Substitutions in a minibinder for a helix-turn-helix protein

The target is a helix-turn-helix domain-containing protein from the Bacteroidota/Chlorobiota group.

Target sequence: METLHSTPSLRDQQVASNSLSRFTAALPSKQTHQVQLRLQASEEAIAVPRKALELLRVILASMAQGQEVSLVVAEEQVSTQQAADLLHVSRPHLVKLLEAKALPFVKVGSHRRVRVADVLAYQAQQLAHRQHHLQLLAQQAQDLQLGYD

Starting binder sequence: SEDEESVGKLTPREIREILMDQFRKIVRKTDAKGEEEEEARGIIEEGYRKAAKAVRMIDSEAYNREFEAAVKETKKKLREFMERMKKKRAAEQ

Folding the sequences together gives this model.
């Protein structure tokens, strides 16, 4: 797996901040599938998918705020340590999830590998469970007429 | 700690805060005092204990089942308590 990690310099933050609104306004309508880019040193435009420029906009926004930007491809497989880092848990906790079959994995040789897509799906599932349980507690209060009477 | 490693789940602390808020509203609404207040507190604390145990489970189906059961049981007991208090206060008028 190749993960791009970059902490923006103060200069990077300033450039991104100054250009973000112009970049966003320059994006063509969402019906356009390709965008022609011209780099300053190039005489010919380069066709890129509009979706790639949407990702660039997100990167610029994050850089403008001084945030470290990490890019991972969802189809990639990562180590147990990398999966733990994505979920912000310890590696032993991640191993517990794998052993309980809460998070799918495959073995490549003697190592366990986890798809990034499955890590993200697990995270989304846990947030959905949180919302569901918050709603159950809220419904309890409503059913008992404890709310804002 | 395990609360920080729960990957987006409700934490026991959050559950306690929510349930203690409900407890205070129940006491206010029913005018429960002394032993009446302690009964309401006991129902809430039992509900908290069961819900907190559920969120520590890794198996999502067990977690959801046990959390829902804890809430349902707590609601039933609180409804019965509040109905008893309503009748008691009406008789005192």
């Amino acid at each position: 797996m190749e993960t791009l990690h970059s902490t923006p310099s103060l200069r990077d933050q300033q450039v991104a901040s100054n250009s973000l609104s112009r970049f966003t306004a320059a994006l063509p309508s969402k019906q356009t599938h390709q965008v022609q880019l011209r780099l300053q040193a190039s005489e010919e435009a380069i066709a890129v998918p509009r979706k790639a420029l949407e990702l660039l906009r997100v990167i610029l926004a994050s850089m403008a705020q001084g945030q470290e930007v990490s890019l991972v491809v969802a189809e990639e497989q990562v180590s147990t340590q990398q999966a733990a880092d994505l979920l912000h848990v310890s590696r032993p906790h991640l191993v517990k999830l794998l052993e309980a079959k809460a998070l799918p994995f495959v073995k490549v040789g003697s190592h366990r590998r986890v798809r990034v897509a499955d890590v993200l799906a697990y995270q989304a599932q846990q947030l959905a469970h949180r919302q569901h349980h918050l709603q159950l507690l809220a419904q309890q209060a409503q059913d008992l007429q404890l709310g804002y009477d | 700690s395990e609360d920080e490693e729960s990957v987006g789940k409700l934490t026991p602390r959050e559950i306690r805060e929510i349930l203690m808020d409900q407890f205070r509203k129940i006491v206010r609404k029913t005018d429960a005092k002394g032993e009446e207040e302690e009964e309401a507190r006991g129902i809430i604390e039992e509900g908290y204990r069961k819900a907190a145990k559920a969120v520590r489970m890794i198996d999502s189906e067990a977690y959801n089942r046990e959390f829902e059961a804890a809430v349902k049981e707590t609601k039933k007991k609180l409804r019965e308590f509040m109905e008893r208090m309503k009748k008691k206060r009406a008789a005192e008028q």

Every structure and every effect described here is a computed prediction, with no laboratory measurement behind it.

1. What does K9E + I26R do to the starting binder, our first template? Binder K9, in a loop, makes a backbone hydrogen bond to target R130, and I26, in helix 1, rests against target L146. The mutant is a far poorer predicted binder and is discarded. No reliable complex emerges, so its contacts are unknown. Charged arginine may be a poor partner for leucine, but the charge reversal at position 9 could also contribute.

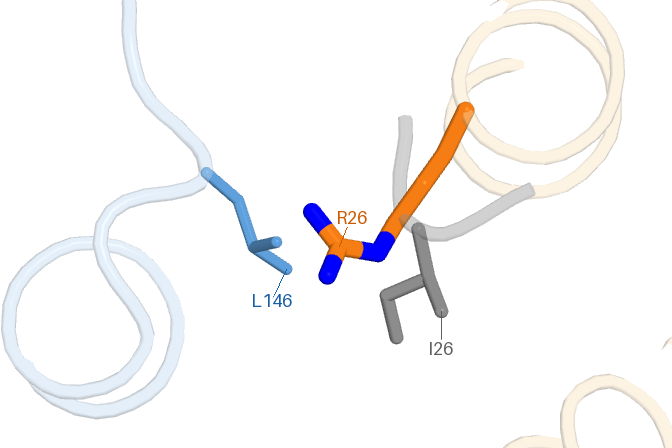
I26R near target L146, with the mutant overlaid on the template's pose, the old side chain gray, the new one orange and target residues blue. Only one of the repeated predictions is pictured each time, with dashes for its possible hydrogen bonds; the text goes by what most predictions agree on, which may be fewer bonds.

2. How does I18M + E68Q compare with the template? Binder I18, in helix 1, packs against target L137, and E68, in helix 3, against target L136. Predicted affinity decreases sharply, and the template stays. The binder cannot be placed with confidence. Flexible methionine might fill the space beside L137 less well than branched isoleucine, though its effect cannot be separated from the loss of charge at position 68.

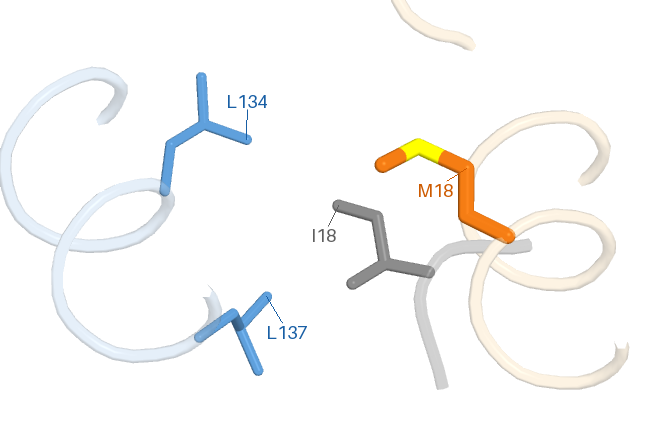
I18M beside target L134 and L137, with the mutant overlaid on the template's pose.

3. What follows from E5D + L10I, both in the binder's opening loop? E5 hydrogen-bonds to target S90 and H93, while L10 lies against target R130, H133 and L134. The modelled interaction is about as strong as before, so neither substitution is kept. D5 still bonds to S90 and H93 through backbone atoms. I10 touches only L134, and binder K9 loses its bond to R130, which suggests that these particular loop contacts are dispensable.

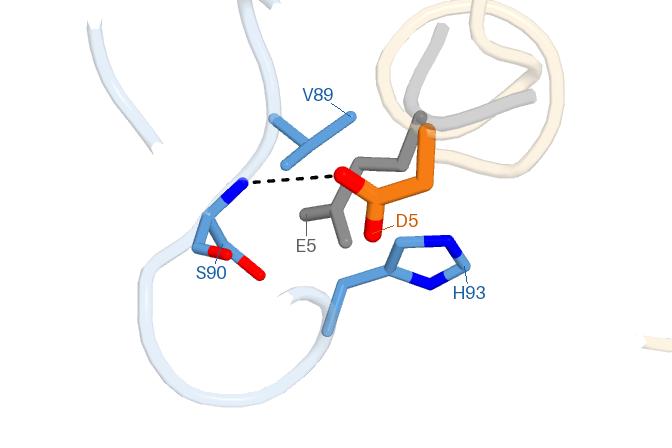
E5D with target V89, S90 and H93.

4. What is the effect of Y48D? Binder Y48 sits in helix 2 and has no lasting contact with the target. The mutant is predicted to bind much more weakly and is set aside. It yields no dependable pose, and direct contacts cannot explain the loss. Replacing a large aromatic ring with a small charged group may disturb the fold that holds the binding helices together.

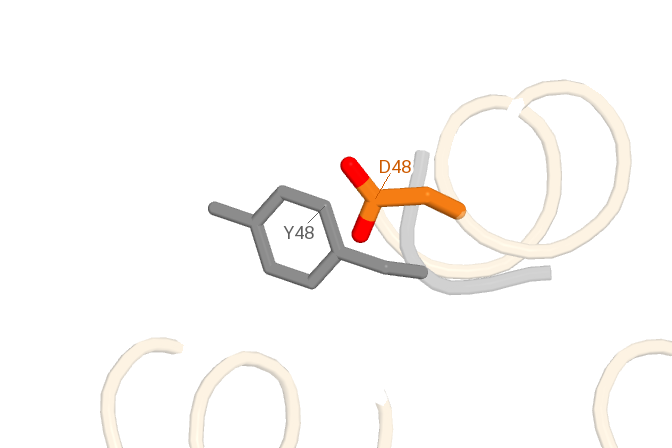
Y48D in the binder, with no target residue near enough to be drawn.

5. What does E5D do alone? The template's glutamate bonds to target S90 and H93 and also leans against H93. Predicted affinity is essentially unchanged, and the template is retained. D5 bonds to both the side chain and backbone of S90, keeps the backbone bond to H93, and packs against H93 and target V89. The flexible loop seems to accommodate either length of acidic side chain.

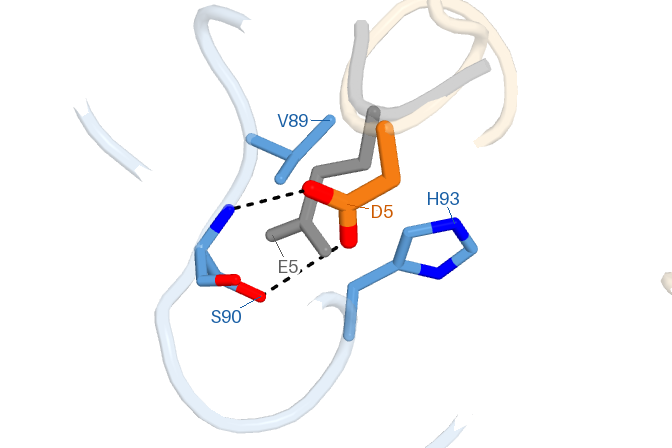
E5D on its own, beside target V89, S90 and H93.

6. How does the charge reversal K75E fare? Binder K75, in helix 3, forms a salt bridge with target D143 and lies along target Q140, D143 and L144. The mutant is predicted to bind about as tightly as the template and is not adopted. E75 touches the same three residues, although it brings a negative charge close to D143. The salt bridge probably contributes little, as is common where water screens the charges.

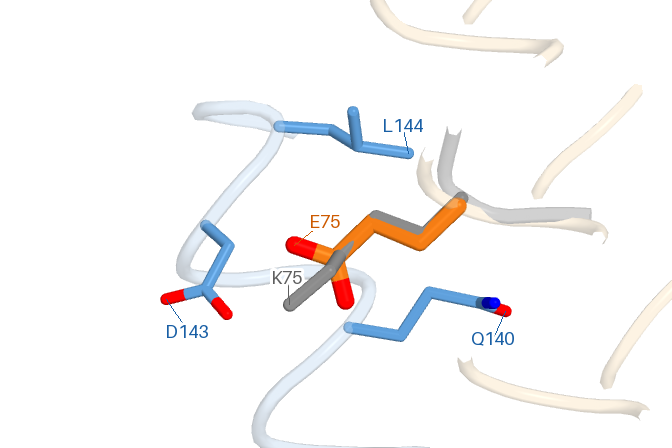
K75E with target Q140, D143 and L144.

7. What happens with K9G + S60D? Binder K9 bonds to target R130 through its backbone, and S60, in helix 3, only grazes target Q125, Q126 and H129. The modelled interaction hardly changes, leaving the template in place. G9 keeps the backbone bond, which needs no side chain. D60 hydrogen-bonds to Q125 and H129, and binder E5 gains a bond to the backbone of target S90. These new bonds may merely replace bonds to water, or a looser glycine loop may offset them.

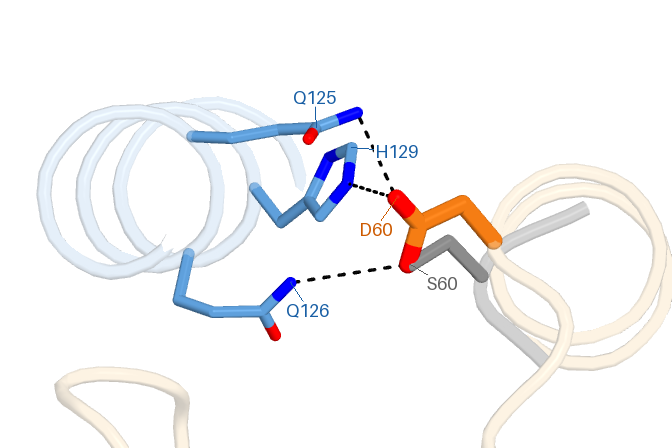
S60D near target Q125, Q126 and H129.

8. Where does Y63M lead? Binder Y63, in helix 3, packs against target H129 and H133 and hydrogen-bonds to H133. The result is a far poorer predicted binder, and tyrosine stays. With no trustworthy pose, the methionine's contacts cannot be read. This template may depend on the ring or its hydrogen bond to settle against the histidines.

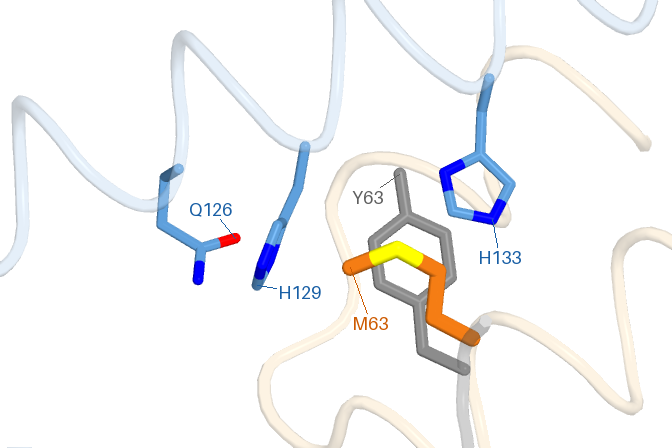
Y63M with target Q126, H129 and H133.

9. What does I18E do in helix 1? Binder I18 makes a hydrophobic contact with target L137. The modelled interaction gets much weaker, so the substitution is dropped. E18 touches target A138 instead, while binder L10 loses its packing against target R130 and binder I58 loses target K96. A carboxylate is costly to bury against leucine, and these distant losses suggest that the binder shifts to avoid it.

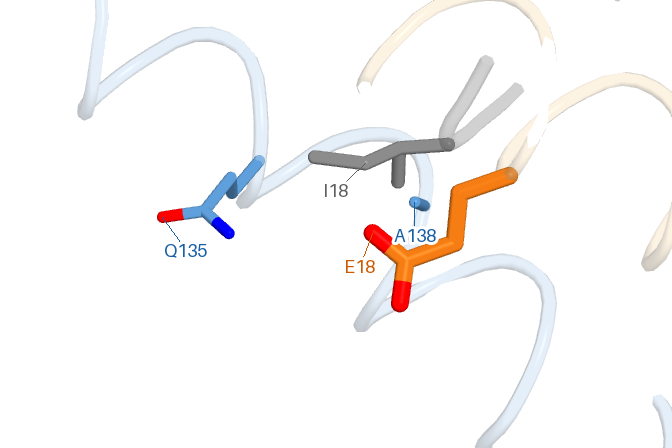
I18E near target Q135 and A138, with the template binder overlaid on the mutant's pose.

10. How does V7A + L78A change things? Binder V7, in the opening loop, packs among target L87, Y122, Q123 and Q126, and L78, in helix 3, meets target L144. Predicted affinity increases, and this mutant becomes the template. A7 only brushes the target, while A78 still contacts L144. Binder K9 exchanges its backbone bond to target R130 for packing against Q126. Smaller side chains may let the binder seat more comfortably, but the contacts do not clearly explain the gain, and neither substitution can be credited alone.

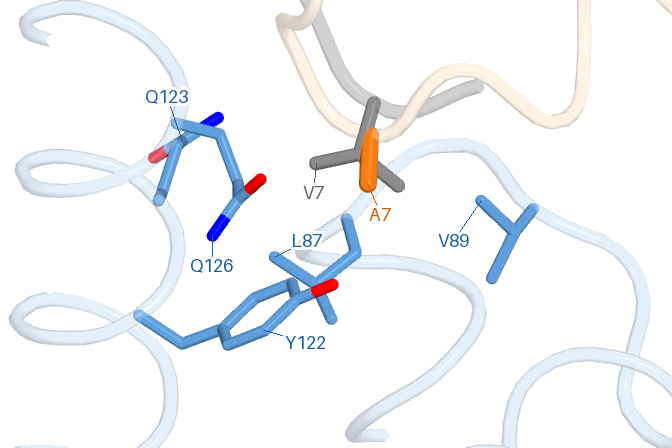
V7A among target L87, V89, Y122, Q123 and Q126.

11. What does Q22N do to the new template? Binder Q22, in helix 1, hydrogen-bonds to target Q140 and the backbone of L137, and packs against Q140, A141 and L146. Predicted affinity holds about level, and glutamine is retained. The shorter N22 keeps the Q140 bond and the L146 contact but loses the rest, while binder V71 gains a backbone bond to Q140. A neutral amide that reaches Q140 appears sufficient.

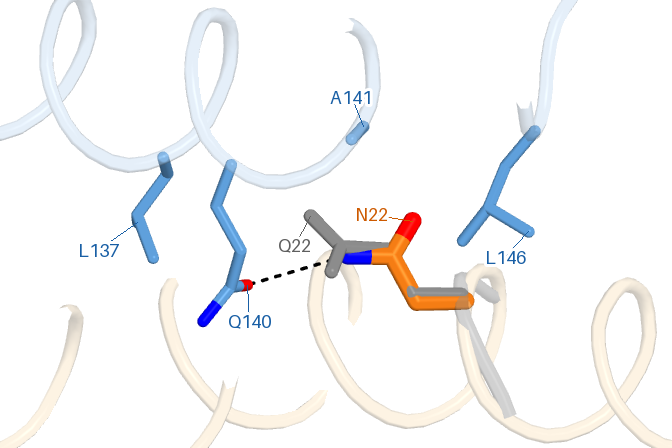
Q22N with target L137, Q140, A141 and L146.

12. What comes of Y63F + M82F, both in helix 3? In this template, binder Y63 packs against target H129 and H133 without a steady hydrogen bond, and M82 touches target L144 and L146. The mutant is predicted to bind far more weakly and is not carried forward. Its placement on the target is uncertain. A rigid ring at position 82 may crowd the leucines, but the missing hydroxyl at position 63 cannot be ruled out.

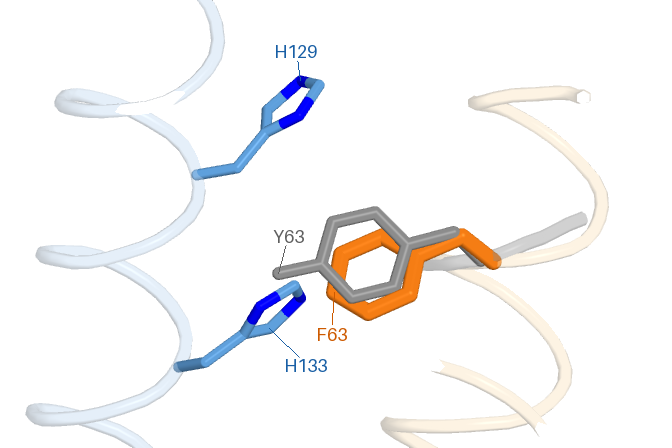
Y63F beside target H129 and H133, with the mutant overlaid on the template's pose.

13. How does E14F affect the complex? Binder E14, in helix 1, forms a salt bridge with target R130. The modelled interaction gets weaker, and the template is unchanged. F14 packs against target L134, but that hydrophobic contact apparently does not repay the lost charge pair. This salt bridge seems to matter more than the one at binder position 75.

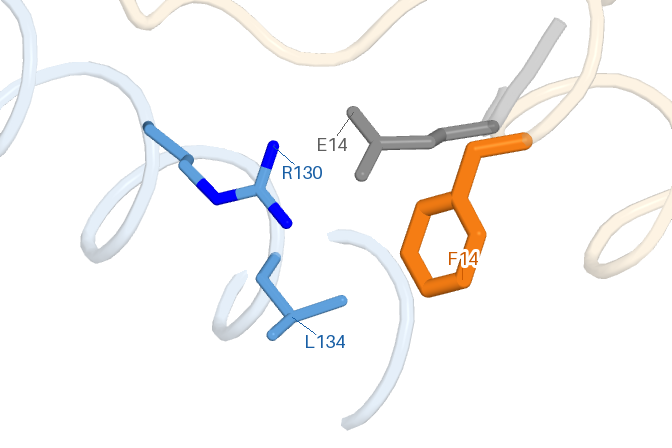
E14F with target R130 and L134.

14. What is the result of Q22E + R79S? Binder Q22 bonds to target Q140 and the L137 backbone, while R79, in helix 3, only skims target D143 and L144. Predicted affinity decreases steeply, and both substitutions are discarded. There is no credible pose to inspect. Glutamate cannot donate a hydrogen bond as either amide can, and it would bring charge close to target A141 and L146. That is a plausible cause, although R79S may share responsibility.

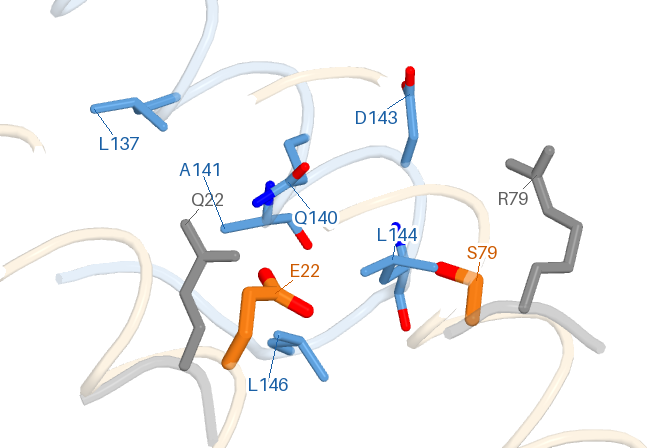
Q22E + R79S near target L137, Q140, A141, D143, L144 and L146, with the mutant overlaid on the template's pose.

15. What does E4S do near the binder's N-terminus? E4 makes only glancing contact with target H88 and V89. The mutant is neither a better nor a poorer predicted binder to any clear degree, so the template stands. S4 is just as loosely associated with those residues, consistent with a position that mostly faces solvent.

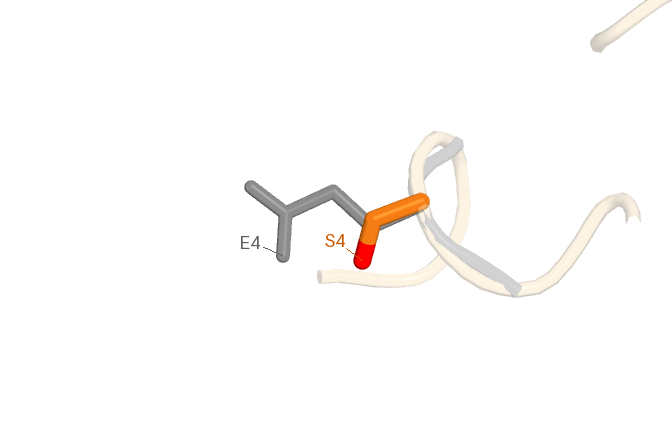
E4S in the binder, with no target residue near enough to be drawn.

16. How does helix 3 respond to N64I + E68P? Binder N64 touches target H129 and hydrogen-bonds to H133, and E68 lies against target L136. The modelled interaction stays much the same, and the pair is not taken up. I64 keeps the H129 contact without the hydrogen bond, and P68 still meets L136. Packing may matter more than polarity here, though proline usually strains a helix and the contacts do not explain why it is tolerated.

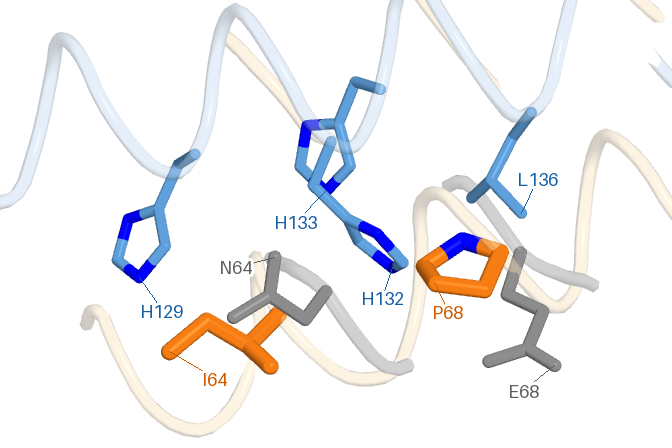
N64I + E68P with target H129, H132, H133 and L136.

17. What happens with K29S + A78W? Binder K29, in helix 1, hydrogen-bonds to the backbone of target Q145, and A78 sits against target L144. This mutant is a much poorer predicted binder, and the template is kept. No well-defined complex forms in the prediction. Serine is probably too short to reach Q145, and tryptophan may be too bulky for a site that has accepted leucine and alanine. Either could account for the loss.

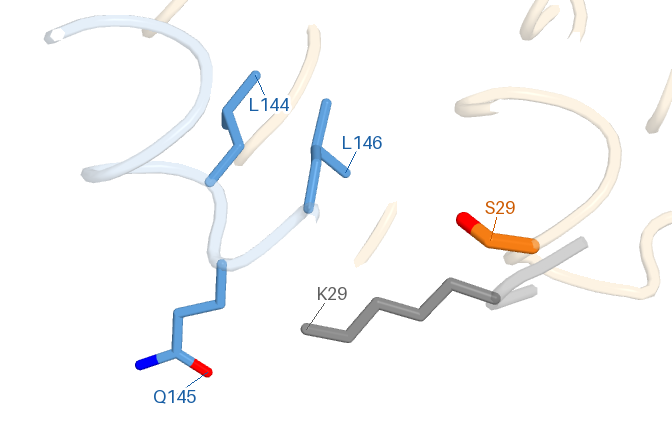
K29S near target L144, Q145 and L146, with the mutant overlaid on the template's pose.

18. What does Y63M do in the template carrying V7A + L78A? Binder Y63 here rests against target H129 and H133. The mutant is predicted to bind more tightly and becomes the template. M63 keeps both contacts, and nearby binder S60 now packs against H129 and hydrogen-bonds to it. The same substitution greatly lowered predicted affinity in mutant 8, so its effect depends on the alanine pair. Perhaps that pair reseats the binder so that tyrosine, already without its hydrogen bond, can give way to a slimmer side chain that lets S60 approach.

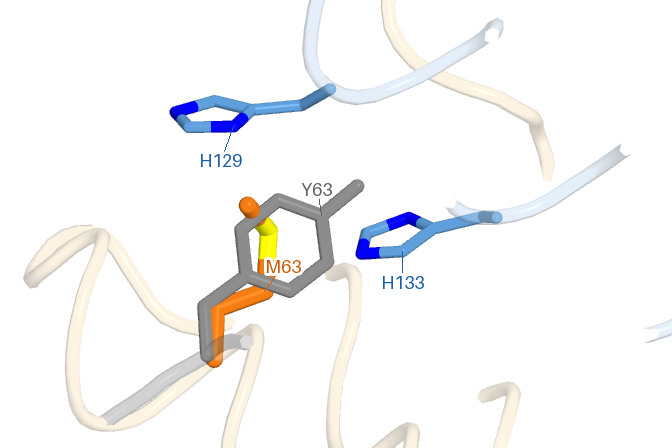
Y63M in the template carrying V7A + L78A, beside target H129 and H133.

The best design overall is mutant 18, which carries V7A + Y63M + L78A. It is a far better predicted binder than the starting design, and its interface is modelled with confidence.

Final binder sequence: SEDEESAGKLTPREIREILMDQFRKIVRKTDAKGEEEEEARGIIEEGYRKAAKAVRMIDSEAMNREFEAAVKETKKKAREFMERMKKKRAAEQ

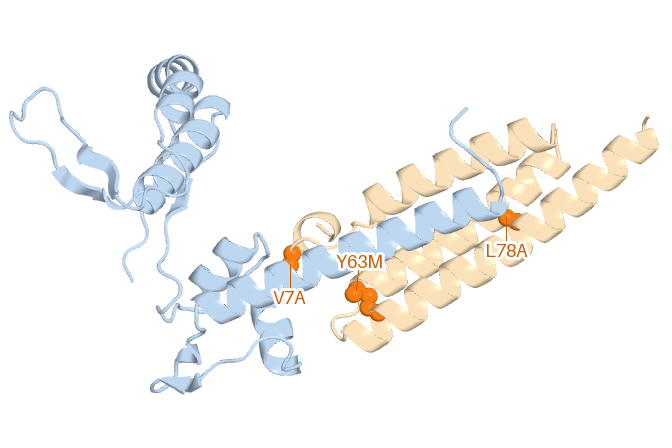
The whole final complex, with the target pale blue, the binder pale orange and the side chains that differ from the start shown as orange spheres.

The predictions favor a binder that lays helices 1 and 3 along the target stretch from H129 to L146 and covers its leucines with hydrophobic side chains. Binder I18 meets target L137, F67 meets L136 and L137, V71 meets L136, I26 meets L146, and A78 and M82 meet L144. Binder L10 against target L134 and I58 against target L97 extend the interface. Of these, only position 18 was changed alone, so the case for the others rests on modelled contacts and paired substitutions.

Among polar contacts, the predictions favor an acid at binder position 14 opposite target R130 and a neutral amide at 22 beside target Q140. They also favor alanine at 7 and 78 as a pair and, only with that pair present, methionine at 63 against target H129 and H133. Binder positions 4, 5, 9, 10, 60, 64, 68 and 75 allow some variation, although extra hydrogen bonds at 60 bring no predicted gain.

The predictions argue against a negative charge at binder position 18 and against replacing Y48 with aspartate, even though it lies away from the target. Less certainly, because these changes came in pairs, they discourage methionine at 18, charge at 22 or 26, a short side chain at 29, and large aromatic rings at 78 or 82.